# Side-chain substitutions in a nanobody designed against YwnH

The target, the phosphinothricin acetyltransferase YwnH, poses a problem of mixed chemistry. The site combines helices, strands and loops, and sets charged arginines and glutamates among small or aliphatic side chains. A binder must cover the nonpolar surface without leaving nearby polar groups unsatisfied.

Target sequence: MRVRLAEPKDTVSIAAIYNQGIEERSSTFETAPRSLADMLDRINAMERYPVLVMVDEANQVFGWAGLSSYRGRACYDGIADFSIYLDRSVRGEGLGKQLLQSLLAEAEARGFWKVLSRIFTFNHASLALCEACGFRQVGVYEKHACLEGRWLDCVIVERLFPINQPA

Starting nanobody (VHH): QVQLVESGGGLVQAGGSLRLSCTASGYTSGIYVMAWYRQAPGKERELVAAINGFFRTLYADSVKGRFTISRDNTKNTVSLQMDSLKPEDTAVYYCNAKVRYRDDLEFKEFWGQGTQVTVSS

Structure prediction before any mutation:
Amino acid sequence: MRVRLAEPKDTVSIAAIYNQGIEERSSTFETAPRSLADMLDRINAMERYPVLVMVDEANQVFGWAGLSSYRGRACYDGIADFSIYLDRSVRGEGLGKQLLQSLLAEAEARGFWKVLSRIFTFNHASLALCEACGFRQVGVYEKHACLEGRWLDCVIVERLFPINQPA
Amino acid sequence: QVQLVESGGGLVQAGGSLRLSCTASGYTSGIYVMAWYRQAPGKERELVAAINGFFRTLYADSVKGRFTISRDNTKNTVSLQMDSLKPEDTAVYYCNAKVRYRDDLEFKEFWGQGTQVTVSS
């Protein structure tokens, strides 16, 4: 398995893996499948917010991770949200750490001073992965999302890159 | 594979100055942070200063205002100007580079062999 930047040819696989998370209600606030056009637009606009894919020797995609905008104010310009998704077939094999470490290296290289996410409290795998990659748990938003009539709590996680903090 | 070669260490009296240099060779296009660490006898290796590809710098509190890190991208060299040296600055100084590869975003760190800095009282 290796990690590379996503390419337009990966769009179908990225959307398929993302939509597994929607079906499982485990890793996203969205309840409807994301379109191929939306994913392609994200891949074609990666100059600030990269999308990475984990591929085998046959270039088959088994996971993806990406950065996205946090907020539109200049004082937050160095902060990005992150997301990470693995195909069902490869979960629990340490590949999430490899993919997340590659995303963190990419974020640091691009000058971000922080990445963060909100992770459902029941997503123990993602929380353990973040801890293994040096994230700090900031706190818990209680009843932060309502999905299909169920109120969900979210853990806020952050990872700093001090070299990129403005002086 | 990045190779790092340090130079410029030595013996200096307290209050004196030294300039360390580190030259990178091999796959240098993937370097995105270069840094100096130091390790005194019986202590853990600690960050002294770092510089990224945007020329932003980070310093340990103990060296702020006395040390200056700089980077010459055309020569793949990072330097550490060390002024107002104290006996507490005595350590082996190590050059460090964080590297990512273009075709396989594998993260790696590389270290130099170290150069001794000794500050006499």

All structures and effects here are computed rather than measured, each effect coming from a comparison of predicted interfaces. Numbering is sequential along each chain and follows no antibody scheme. Every mutation is in the binder, and each mutant is built on the running best, initially the starting nanobody.

## 1. Mutant R56S/K98L/L105M

The modeled complex suggests that R56S, K98L and L105M together greatly loosen binding, and the starting design is kept. In that design, Arg56 of CDR2 lies against target Asn164 and Pro166, and Lys98 of CDR3 forms a salt bridge with target Glu108. Leu105, also in CDR3, pairs backbones with target Val3 and nestles among Val3, Arg4, Leu5 and Leu52. The mutations remove two positive charges and a branched side chain, but the mutant cannot be placed reliably, so the cause is unresolved.

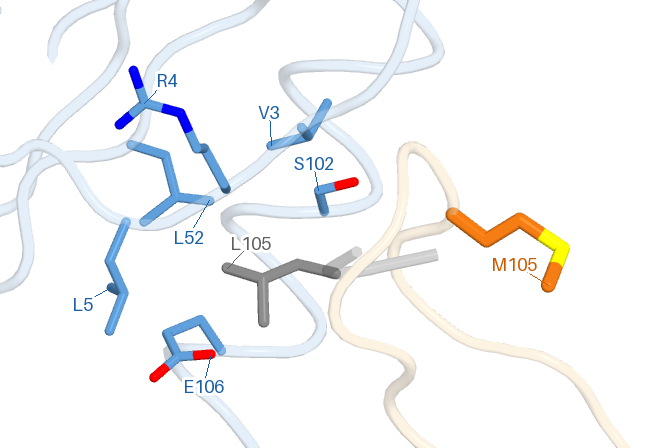
L105M, with the mutant overlaid on the earlier pose, beside target Val3, Arg4, Leu5 and Leu52 (old side chain gray, new orange, target blue). Only one of the repeated predictions is pictured each time, with dashes for its possible hydrogen bonds; only those that persist from model to model count as bonds in the text.

## 2. Mutant V33I/E106V

Judged against the running best, V33I with E106V confers improved predicted binding, and both are carried forward. In CDR1, Val33 only grazes target Glu108 and Ile163, whereas isoleucine, one carbon larger, packs against both. Binder position 106 in CDR3 has no persistent contact as either glutamate or valine. Elsewhere, binder Asp104 gains a salt bridge to target Arg2, while Tyr32, Arg100 and Leu105 of the binder each give up a contact. Better filling and the removal of an acid near an acidic helix are both plausible contributors.

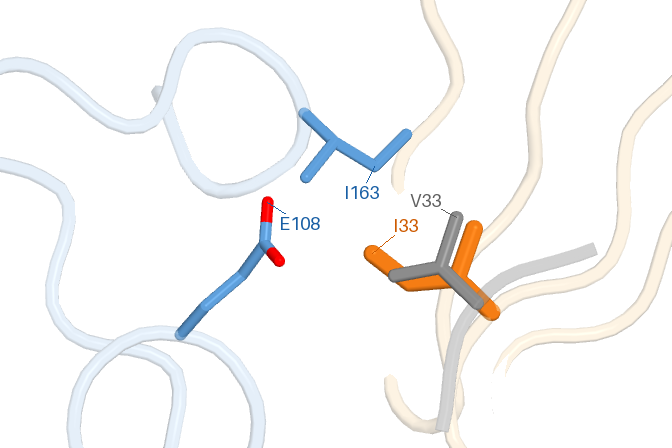
V33I beside target Glu108 and Ile163.

## 3. Mutant I33V/L58F

I33V with L58F is predicted to be a large loss for binding, and neither is kept. The first undoes the packing just gained. The second puts a rigid ring in CDR2, where Leu58 rests on target Pro162 and Ile163. No trustworthy pose emerges. Because the starting design accommodates Val33, crowding by phenylalanine is a reasonable suspicion, though it is not tested alone.

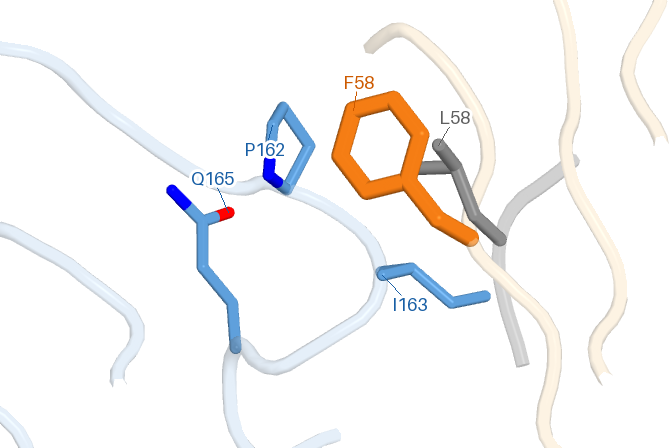
L58F beside target Pro162, Ile163 and Gln165.

## 4. Mutant M34L/R102P/D104N

With M34L, R102P and D104N in place, the modeled binder appears to outbind the running best by a wide margin, and all three are adopted. Position 34 in CDR1 and position 102 in CDR3 make no lasting target contact before or after. At binder position 104, the salt bridge to target Arg2 becomes a hydrogen bond. That exchange hardly explains so large a gain. Proline may stiffen CDR3 in a useful shape and leucine may adjust internal packing, but neither effect is isolated.

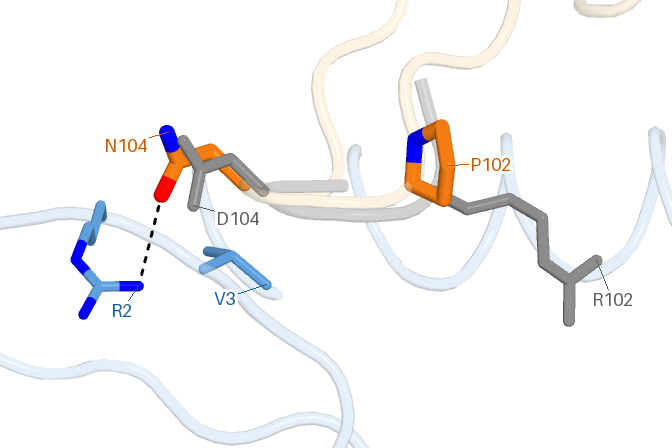
D104N and R102P with target Arg2 and Val3.

## 5. Mutant Y32F/R56T/R100S

Introduce Y32F, R56T and R100S and the prediction is a steep decline in binding, so the running best stands. Tyr32 of CDR1 covers target Glu108 and Ala109, and binder Arg56 touches target Pro166. Arg100 of CDR3 pairs with target Glu106, although it also sits near the like charge of target Arg110. The mutant has no dependable pose. Losing the hydroxyl, the long side chain at 56 or the salt bridge could each matter.

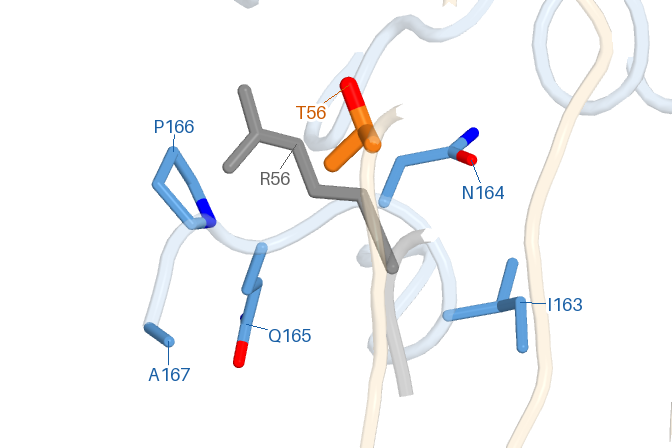
R56T beside the target segment from Ile163 to Ala167.

## 6. Mutant I33A/L58P

The model suggests that I33A with L58P loosens binding severely, and the pair is discarded. Binder Ile33 and Leu58 both pack against target Ile163. Alanine has less reach, and proline removes a backbone NH as well as the leucine side chain. Uncovering Ile163 or distorting CDR2 could explain the result, but the mutant's placement is too uncertain to tell.

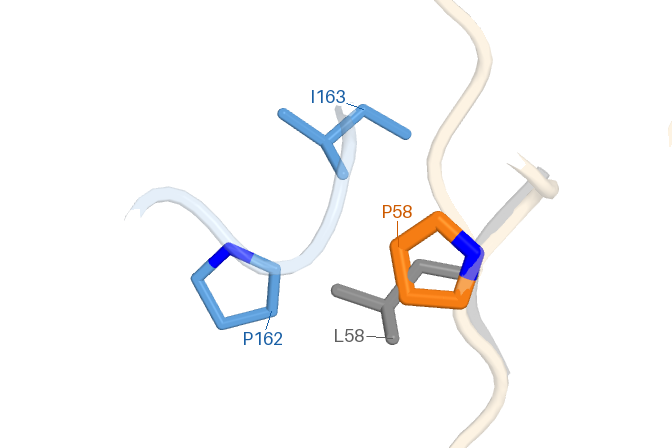
L58P, overlaid on the earlier pose, beside target Pro162 and Ile163.

## 7. Mutant I33F/L105H

Compared with the running best, I33F with L105H confers greatly diminished predicted binding and is dropped. Both put rings in aliphatic positions: binder Ile33 meets target Glu108 and Ile163, and binder Leu105 meets target Val3, Arg4 and Leu52. No credible pose is found. Phenylalanine may be too bulky and histidine too polar.

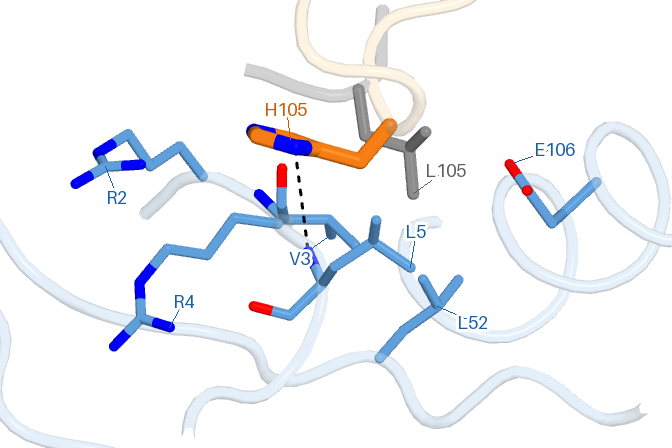
L105H beside target Val3, Arg4, Leu5 and Leu52.

## 8. Mutant I33R/N52Y/N104G

The combination of I33R, N52Y and N104G is a heavy predicted loss for binding and is not retained. Arginine could in principle pair with target Glu108, but it also brings charge to the nonpolar Ile163. Tyrosine displaces Asn52 of CDR2, which touches target Ile163 and hydrogen-bonds to target Asn164. Glycine removes the amide available to target Arg2. Without a reliable pose, these effects cannot be separated.

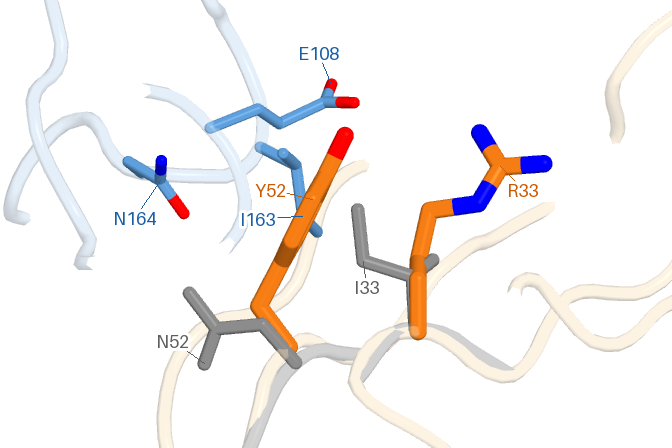
N52Y and I33R, overlaid on the earlier pose, beside target Glu108, Ile163 and Asn164.

## 9. Mutant F55G

With F55G in place, the binder appears roughly to match the running best in predicted binding, and Phe55 stays. Neither residue at this CDR2 position holds a contact with the target, which probably explains why an entire ring can go with so little effect.

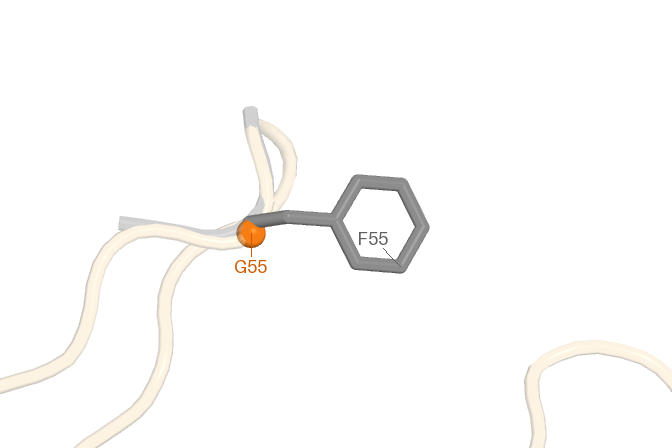
F55G, with no target residue close enough to be drawn.

## 10. Mutant F107P

Introducing F107P yields an improvement in predicted binding, and this mutant becomes the running best. Phe107 of CDR3 lies on target Ala105 and Glu106, whereas proline settles against Gln101, Ser102 and Ala105 of the same helix. Binder Tyr32 regains target Ala105, and binder Asp103 and Asn104 add contacts with target Arg2. The compact ring may fit the helix better while restraining the loop. The gain comes despite loss of the salt bridge between binder Lys98 and target Glu108.

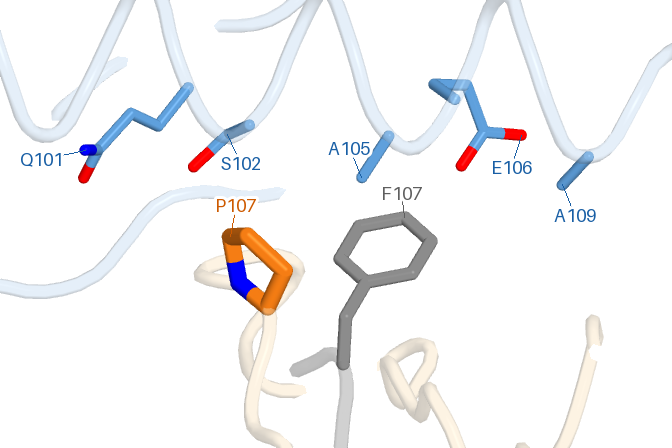
F107P beside target Gln101, Ser102, Ala105 and Glu106.

## 11. Mutant I33V/R56Y/D103N

The modeled complex suggests that I33V, R56Y and D103N loosen binding relative to the running best, which is retained. Valine again barely reaches target Glu108 and Ile163. Tyrosine at 56 keeps target Asn164 and adds Pro166, and asparagine at 103 in CDR3 preserves the backbone hydrogen bond to target Arg2. The binder's Lys98 salt bridge also returns. Thinner packing at 33 is the most visible deficit and agrees with mutant 2, though the other mutations may contribute.

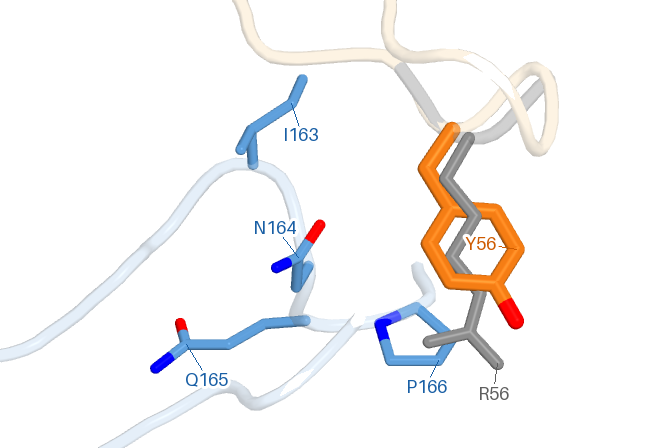
R56Y beside target Ile163, Asn164, Gln165 and Pro166.

## 12. Mutant Y32N/T57V

Against the running best, Y32N with T57V confers much weaker predicted binding and is set aside. Binder Tyr32 spans target Ala105, Glu108 and Ala109, while asparagine reaches only Ala109. Position 57 in CDR2 merely brushes target Ile163 in either form. Binder Phe54 and Arg56 also lose target Arg110 and Asn164, respectively. The likelier cause is loss of the broad ring over the helix's two alanines.

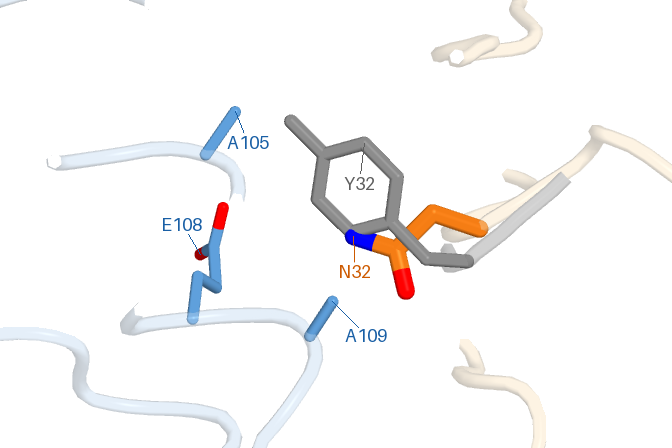
Y32N beside target Ala105, Glu108 and Ala109.

## 13. Mutant N52F/L58K/L105Y

N52F, L58K and L105Y together amount to a major predicted loss for binding, and none is kept. Phenylalanine cannot supply the side-chain hydrogen bonding of binder Asn52, the partner of target Asn164. Lysine brings charge to target Pro162 and Ile163, and tyrosine adds bulk beside target Val3 and Leu52. Each is a plausible mismatch, but no pose is certain enough to confirm any.

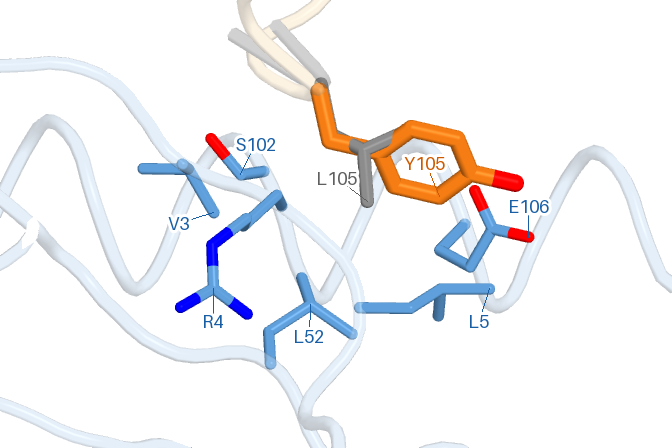
L105Y, overlaid on the earlier pose, beside target Val3, Arg4, Leu5 and Leu52.

## 14. Mutant P107N

With P107N in place, the binder is predicted to underperform the running best substantially, so proline remains. Asparagine keeps target Ala105 but loses Gln101 and Ser102. Binder Asn104 and Val106 also lose their contacts with target Val3, and a restored Lys98 salt bridge does not compensate. Together with mutant 10, this suggests that proline both fits the helix and holds CDR3 against the target strand.

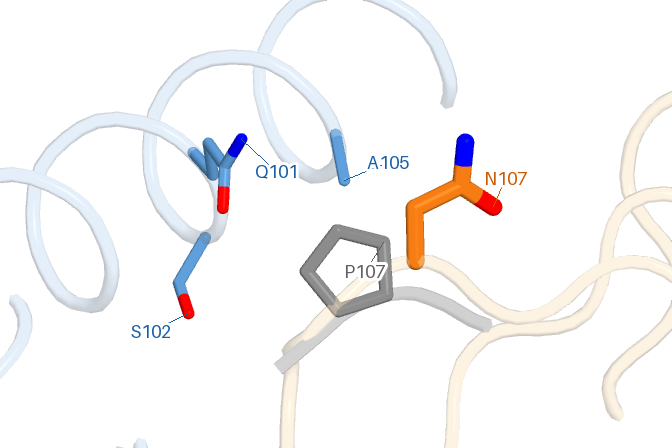
P107N beside target Gln101, Ser102 and Ala105.

## 15. Mutant R56T/N104R

Introduce R56T and N104R and predicted binding falls sharply, leaving the running best unchanged. Binder Asn104 touches target Arg2 and hydrogen-bonds to the Val3 backbone. Arginine instead pairs backbones with target Leu5 and forms a salt bridge with Glu7. Threonine at 56 loses target Asn164 and only skims Ile163 and Gln165. The pose shifts, breaking contacts of binder Tyr32, Asn52 and Phe54. The new interactions seem a poor trade for the original fit.

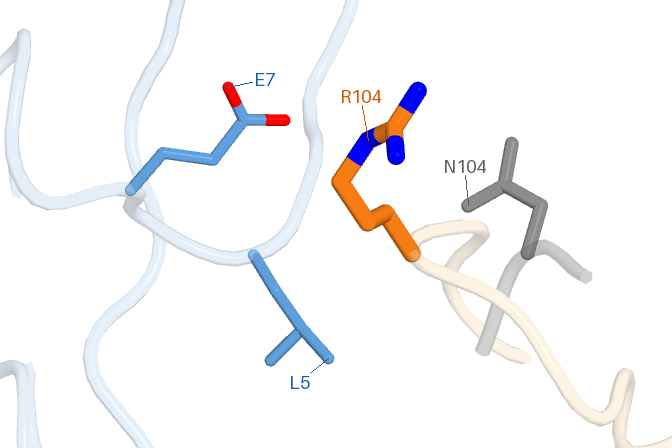
N104R, with the old binder overlaid on the new pose, beside target Leu5 and Glu7.

## 16. Mutant I33Q/L58S/D103L

The model suggests that I33Q, L58S and D103L loosen binding markedly, and they are not adopted. The first two replace the binder's aliphatic cover over target Ile163 with polar groups. The third removes an acid near target Arg2, although the contact there is a backbone hydrogen bond. The pose is unreliable, so lost nonpolar packing is only a likely explanation.

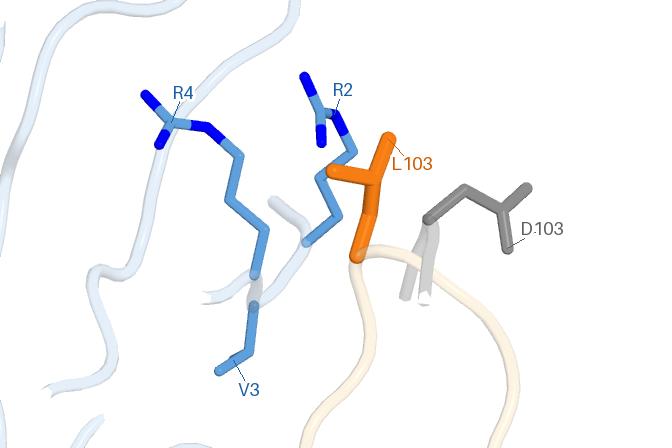
D103L, overlaid on the earlier pose, beside target Arg2, Val3 and Arg4.

## The final design and what the predictions favor

The best design overall is mutant 10, which carries V33I, M34L, R102P, D104N, E106V and F107P. Its interface is modeled with confidence, and it is predicted to bind far better than the starting nanobody.

Final sequence: QVQLVESGGGLVQAGGSLRLSCTASGYTSGIYILAWYRQAPGKERELVAAINGFFRTLYADSVKGRFTISRDNTKNTVSLQMDSLKPEDTAVYYCNAKVRYPDNLVPKEFWGQGTQVTVSS

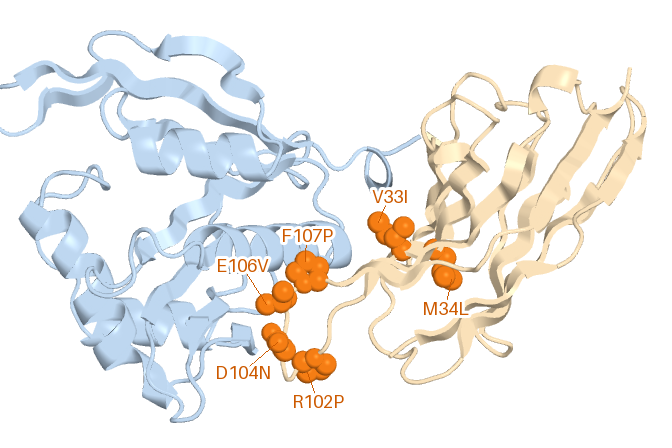
The whole final complex, with the target pale blue, the binder pale orange and side chains that differ from the start as orange spheres.

The predictions favor a binder that engages three patches. On the target helix spanning Gln101 to Arg110, they favor a compact proline at binder position 107, the best-isolated preference, and a broad tyrosine ring at 32. Binder Arg100 pairs with target Glu106, and binder Phe54 rests on target Arg110.

Around target Pro162 to Asn164, they favor medium-sized aliphatic side chains, binder Ile33 and Leu58, with Asn52 supplying a hydrogen bond and Arg56 lying alongside. At the target's N-terminal strand, they favor CDR3 backbone hydrogen bonds, a small amide at 104, and leucine at 105 against target Val3, Leu5 and Leu52. Pro102 and Leu34 accompany the largest predicted gain without steadily touching the target, and the ring at binder position 55 appears dispensable.

The predictions disfavor replacing the aliphatic residues at 33, 58 and 105 with smaller, aromatic or polar ones, although these changes are tested only in combination. They also argue against sacrificing close packing for a salt bridge, since the pairing of binder Lys98 with target Glu108 is absent from the final design and returns in three mutants predicted to bind more weakly.